The binder covers a mostly helical face of the RNA polymerase sigma factor SigW, where a patch of aromatic and aliphatic side chains is bordered by polar and charged ones. It is a 63-residue minibinder that lays two helices against this surface. All structures and binding effects described here come from computed models, not from measurements.

Target sequence: MAEAETELVQSCLGGDNSAFAGLLELYQDRIYSFALRLLKDPVAAEEAAQEAFVKAFRGLSSYNKAYPFSSWLFRIAHNACMDALRAGNRTVSLDGEDFPDLPDLSAGVETKVSESLDSEHIEAMLASLPPIYSEVLLLAYRENMGPAEIAVVIGAPEGTVKARLYRARELVKVKLYRGGGATV

Starting binder: MDDFSEEQIEELRKNIKEYFRIFRKYREISRRFRGSRRFHRLFRRFLASALSRILSTMARLQQ

The target's hydrophobic patch includes Phe20, Ala21, Leu24, Phe53, Val54 and Phe57, with Asn17, Glu46, Glu51 and Arg58 around it. Mutations always refer to the binder, and each candidate is compared with its parent, the best design so far.

## Candidate 1: K17R+L51R+Q62E

Binder Lys17, in helix 1, rests against target Gln50. Leu51, in helix 2, covers target Ala21, Leu24 and Glu25, and Gln62, in the C-terminal tail, meets target Asn17. The predicted consequence for complex formation is a loss, so the parent stays. No reliable pose emerges to explain it, though putting a charge on Leu51's partly nonpolar footing is a reasonable suspect.

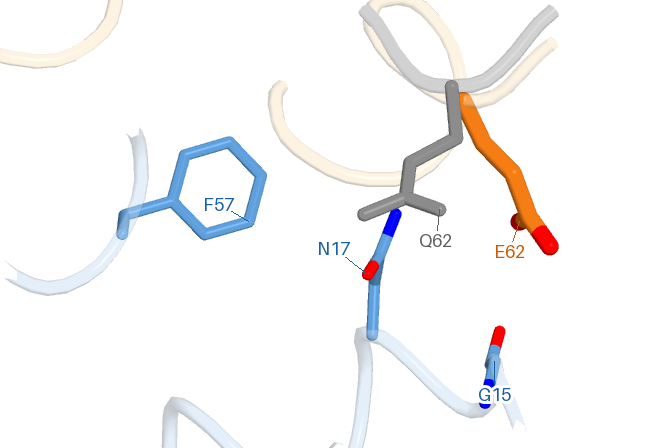
Q62E near target Gly15, Asn17 and Phe57, with the old side chain gray, the new one orange and target residues blue. These views use one predicted model apiece and draw its polar contacts as dashes; the text counts only contacts that most of the models share.

## Candidate 2: L12N+R34F+Q62S

In helix 1, Leu12 lies against target Phe57. The binder's loop residue Arg34 has no lasting contact, while Gln62 touches target Asn17. Should these mutations be adopted, the target is expected to be held far more weakly, and they are dropped. The binder cannot be placed with confidence. Polar asparagine may be a poor partner for an aromatic ring, but its effect is not isolated.

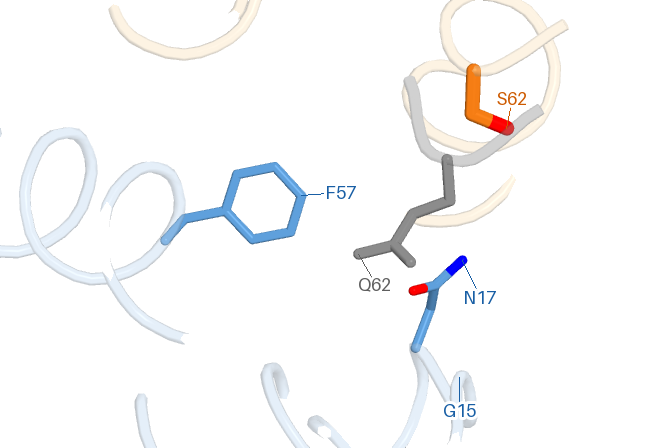
Q62S, laid onto the parent's pose, with target Gly15, Asn17 and Phe57.

## Candidate 3: E28G+L55S

Glu28 in helix 1 has no stable target partner, whereas Leu55 in helix 2 sits over target Asn17, Ser18 and Ala21. With both mutations in place, modelled binding is about the same, and the parent is retained. Ser55 hydrogen-bonds to the backbone of target Ser18, and a shifted pose brings binder Ile54 onto target Ala21. These gains may offset the lost leucine packing.

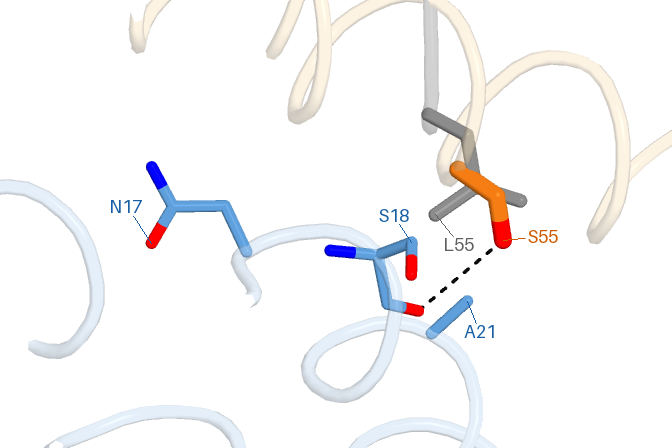
L55S beside target Asn17, Ser18 and Ala21.

## Candidate 4: M58W

Met58 in helix 2 nestles against target Asn17, Phe20 and Phe57, with a backbone hydrogen bond to that asparagine. The binder with M58W is predicted to underperform the parent and is set aside. Trp58 keeps those neighbours and reaches target Leu60, but the hydrogen bond disappears and the pose shifts. The rigid indole is probably too bulky to fit comfortably.

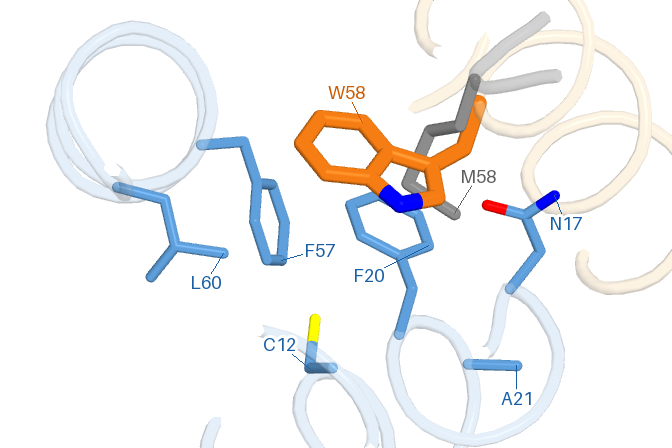
M58W among target Asn17, Phe20, Phe57 and Leu60.

## Candidate 5: F4Y+I54V+M58L

Phe4, in the binder's N-terminal loop, leans on target Phe57. In helix 2, Ile54 only grazes target Leu24, and Met58 contacts target Asn17, Phe20 and Phe57. After these mutations, the computed affinity is higher, and this candidate becomes the parent.

Tyr4 keeps the aromatic contact and adds a hydrogen bond to target Asn17. Val54 settles onto target Leu24, while Leu58 loses the backbone hydrogen bond but adds target Ala21. The pose shifts, and binder Ile16 leaves target Phe53. Both the new hydroxyl and closer aliphatic packing could help, but no mutation can take the credit alone.

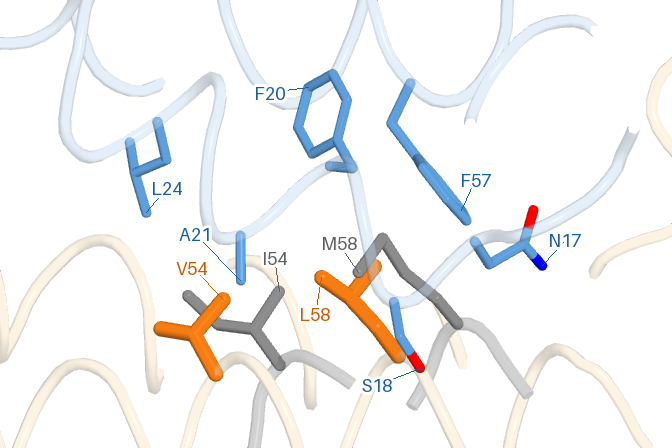
M58L and I54V with target Asn17, Phe20, Ala21, Leu24 and Phe57.

## Candidate 6: L55A+L58N

Binder Leu55 now touches target Ala21, and Leu58 fits among target Asn17, Phe20, Ala21 and Phe57. The predicted effect on complex formation is a large loss, so neither mutation is kept. Ala55 touches target Ser18, and Asn58 retains only target Asn17, gaining a backbone hydrogen bond there. Binder Val54, Leu61 and Gln62 also lose contacts. Since position 55 tolerated small serine earlier, the missing hydrophobic side chain at 58 is the likelier cause.

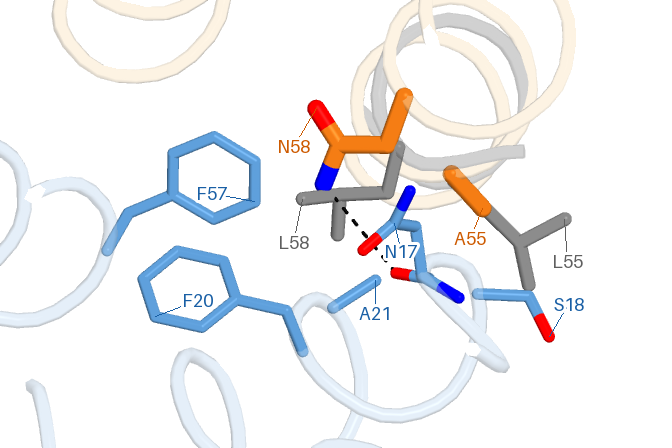
L58N and L55A, with the parent laid onto the new pose, near target Asn17, Ser18, Phe20, Ala21 and Phe57.

## Candidate 7: D2E+R24M

Both original residues form salt bridges: loop residue Asp2 with target Arg58, and Arg24 in helix 1 with target Glu46. If these mutations are adopted, the target is expected to be held about equally tightly, and the parent stands. Glu2 merely brushes target Phe57 and Ser61, while Met24 lies against target Tyr32 and Glu46. That packing may compensate for the lost bridges, along with new hydrogen bonds from binder Tyr19 and Arg27 to target Gln28 and Ser33, respectively.

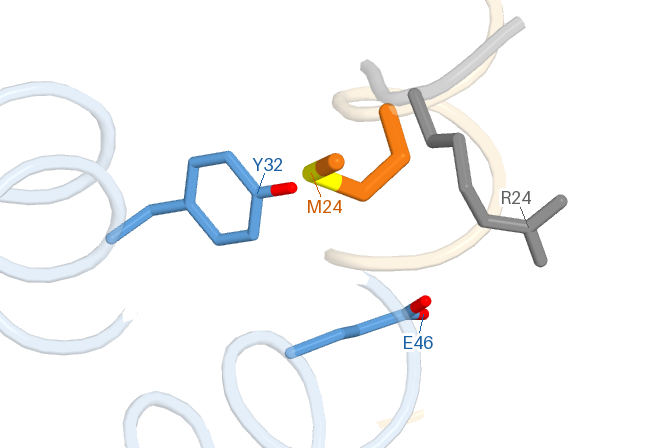
R24M next to target Tyr32 and Glu46.

## Candidate 8: Y4L+I16T

Binder Tyr4 links target Asn17 and Phe57, and Ile16 in helix 1 contacts target Leu24 and Gln50. With this pair in place, predicted binding is much worse, and the pair is discarded. There is no trustworthy pose to inspect. Leucine cannot supply tyrosine's side-chain hydrogen bond, and threonine offers less nonpolar surface than isoleucine, so either could contribute.

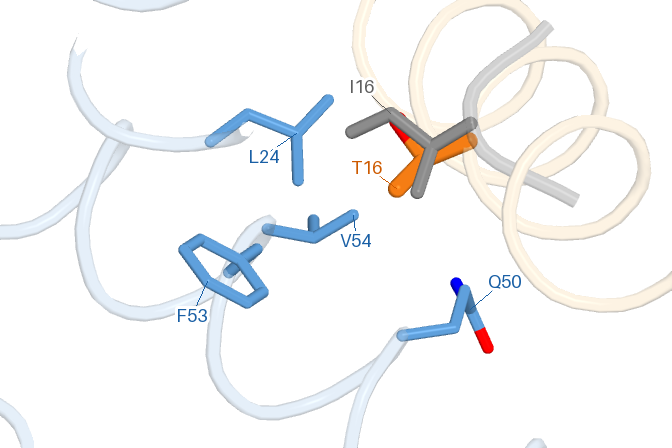
I16T with target Leu24, Gln50, Phe53 and Val54.

## Candidate 9: F23V+L61M

Phe23 in helix 1 meets target Gln28, and Leu61 at the end of helix 2 meets target Phe57. The binder with both mutations is predicted to outbind the parent and replaces it. Val23 and Met61 keep the same partners, while binder Gln62 loses a hydrogen bond to the backbone of target Asn17. These contacts do not explain the gain.

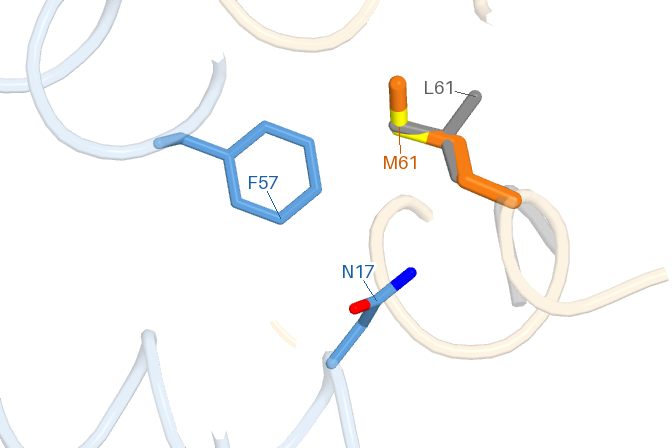
L61M beside target Asn17 and Phe57.

## Candidate 10: R13K+F20W

In helix 1, Arg13 forms a salt bridge with target Glu51 and lies along target Val54. The binder's Phe20 is surrounded by target Leu24, Gln28, Glu46, Ala49, Gln50 and Phe53. After these mutations, modelled affinity is far lower, and the parent remains. No dependable pose is found. Although both swaps look conservative, tryptophan may overfill a snug site, and lysine may not reproduce arginine's reach.

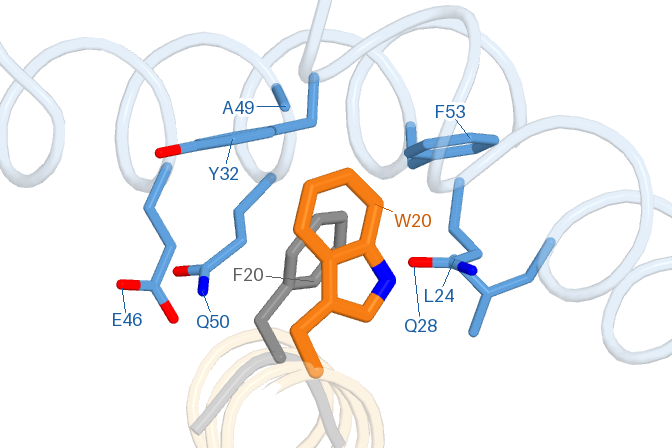
F20W among target Leu24, Gln28, Glu46, Ala49, Gln50 and Phe53.

## Candidate 11: I9E

Ile9, early in helix 1, rests on target Arg58. The computed result for complex formation is a large loss, so isoleucine stays. Glu9 still touches that arginine and even forms a salt bridge with it, leaving the loss unexplained by contacts alone. Possibly the bridge cannot repay the cost of stripping water from a carboxylate where a hydrophobic group once sat.

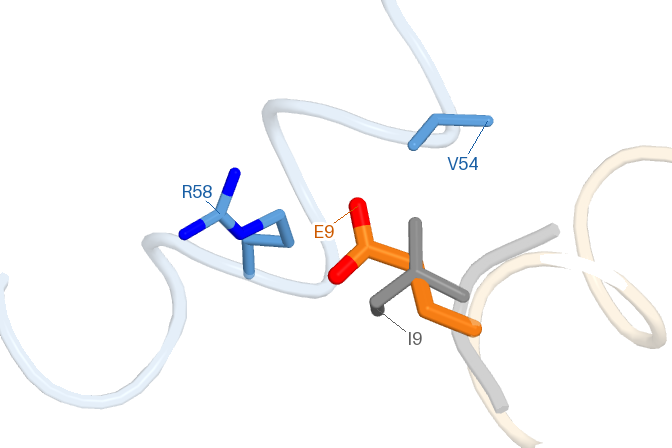
I9E with target Val54 and Arg58.

## Candidate 12: I9D+L12Y+L51V

Binder Ile9 contacts target Arg58, Leu12 contacts target Phe57, and Leu51 covers target Ala21 and Glu25. Were these mutations adopted, the predicted hold on the target would be far weaker, and none is carried forward. The pose is uncertain. Aspartate at 9 may repeat glutamate's problem, though a larger residue at 12 or a smaller one at 51 could also disturb packing.

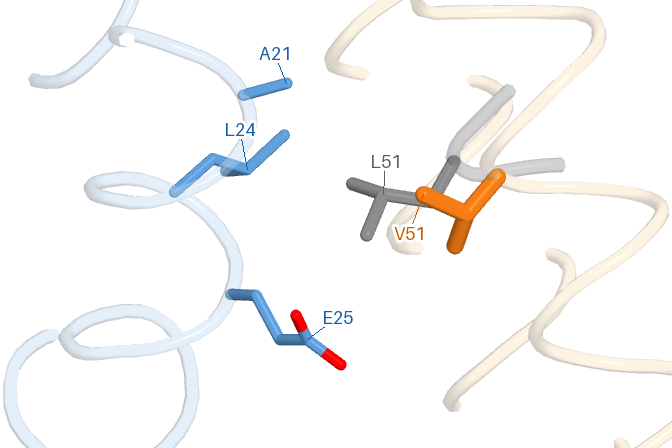
L51V, overlaid on the parent's pose, with target Ala21, Leu24 and Glu25.

## Candidate 13: L58F

Binder Leu58 sits among target Asn17, Ser18, Phe20, Ala21 and Phe57. With L58F in place, the binder is expected to bind much worse, and leucine is kept. Phe58 loses target Ser18 and Ala21, although binder Arg27 and Gln62 gain hydrogen bonds. Together with the tryptophan result, this suggests a site better shaped for aliphatic chains than for rings.

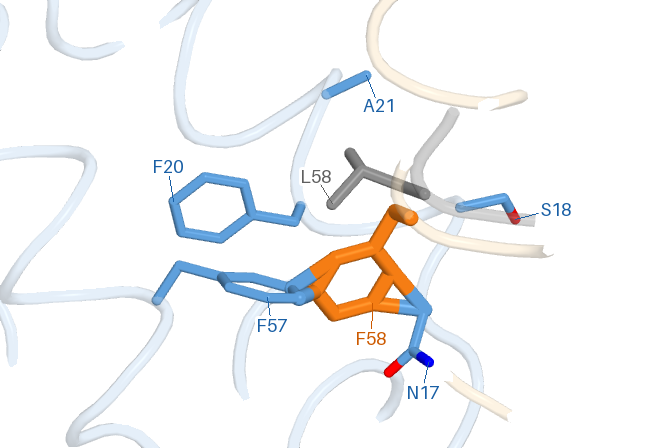
L58F among target Asn17, Ser18, Phe20, Ala21 and Phe57.

## Candidate 14: R13Q+F20N+Q62L

Binder Arg13 pairs with target Glu51, and binder Phe20 fills the site around target Ala49 and Phe53. Gln62 hydrogen-bonds to the backbone of target Gly15 and touches target Asp16 and Asn17. This candidate falls far short of the parent in predicted binding and is dropped. It has no convincing pose. The mutations remove a charge, a well-packed ring and a hydrogen-bonding amide together, so any of them could be responsible.

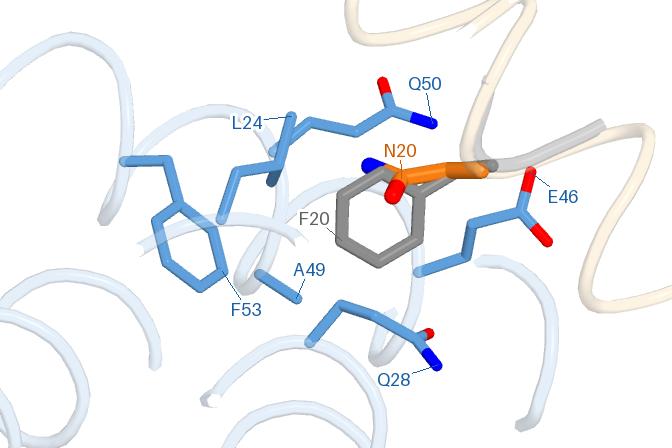
F20N, laid onto the parent's pose, with target Leu24, Gln28, Glu46, Ala49, Gln50 and Phe53.

## Candidate 15: K17R

Binder Lys17 lies against target Gln50. After K17R, computed affinity is about the same, and the parent is unchanged. Arg17 makes the same contact, suggesting that either long, positive side chain serves. Although the parent differs, this points toward L51R or Q62E as the source of the loss in candidate 1.

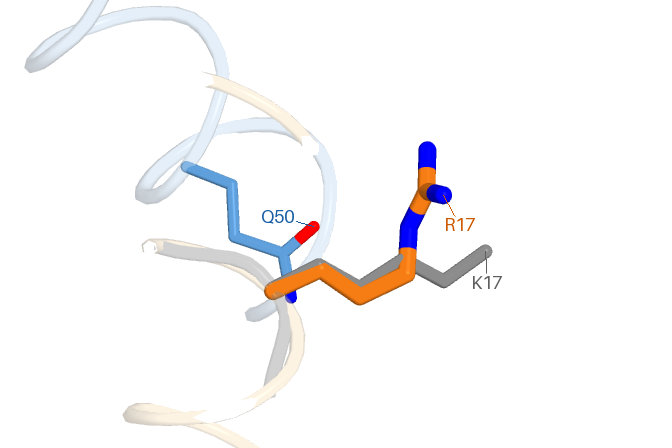
K17R beside target Gln50.

## Candidate 16: L55R

Binder Leu55 rests on target Ser18 and Ala21. The predicted consequence for complex formation is a gain, and L55R is carried forward. Arg55 touches the same residues and forms no salt bridge with the target, so the contacts offer no clear reason. Its aliphatic stem may preserve packing while its charged tip stays in water.

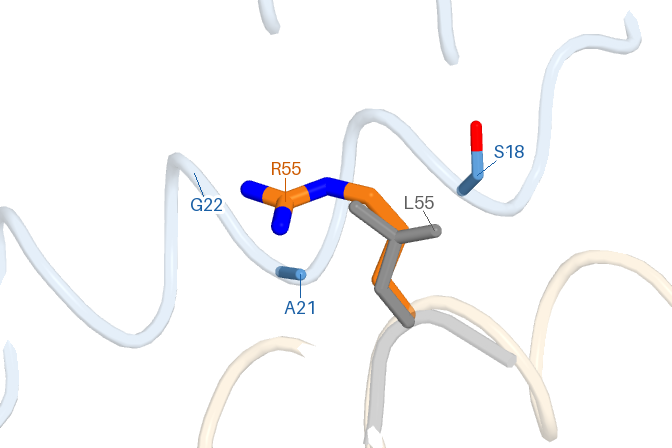
L55R with target Ser18, Ala21 and Gly22.

## The resulting design

The best design is candidate 16, which carries F4Y+F23V+I54V+L55R+M58L+L61M. It is predicted to bind far better than the starting binder, and its interface is modelled with confidence.

Final binder: MDDYSEEQIEELRKNIKEYFRIVRKYREISRRFRGSRRFHRLFRRFLASALSRVRSTLARMQQ

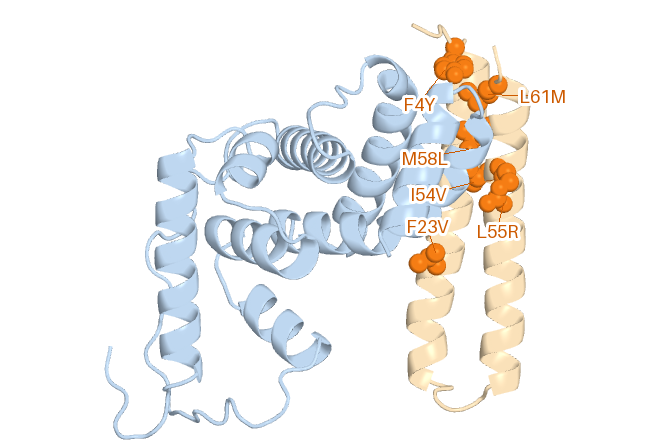
The whole final complex, with the target pale blue, the binder pale orange and side chains that differ from the start as orange spheres.

## What this target wants

The predictions favor a closely fitted hydrophobic core. The clearest preferences are an aliphatic residue at binder position 58, with leucine against target Phe20, Ala21 and Phe57, and nonpolar Ile9 against target Arg58. Binder Leu12, Ile16, Phe20 and Leu51 also appear worth preserving, although they were changed only in combination. Tyr4, Val23, Val54 and Met61 belong to favorable combinations, with their individual contributions unresolved.

Around that core, the models favor keeping binder Arg13 opposite target Glu51 and Gln62 beside the target's Gly15 loop, again on combined evidence. Arginine is preferred to leucine at binder position 55. Positions 2, 17, 24 and 28 appear more forgiving.

The predictions argue against acidic residues at binder position 9 and aromatic rings at 58, and more tentatively against small polar replacements at 12, 16, 20 or 58. An added salt bridge or hydrogen bond does not by itself improve predicted binding here, especially when it comes at the expense of hydrophobic fit.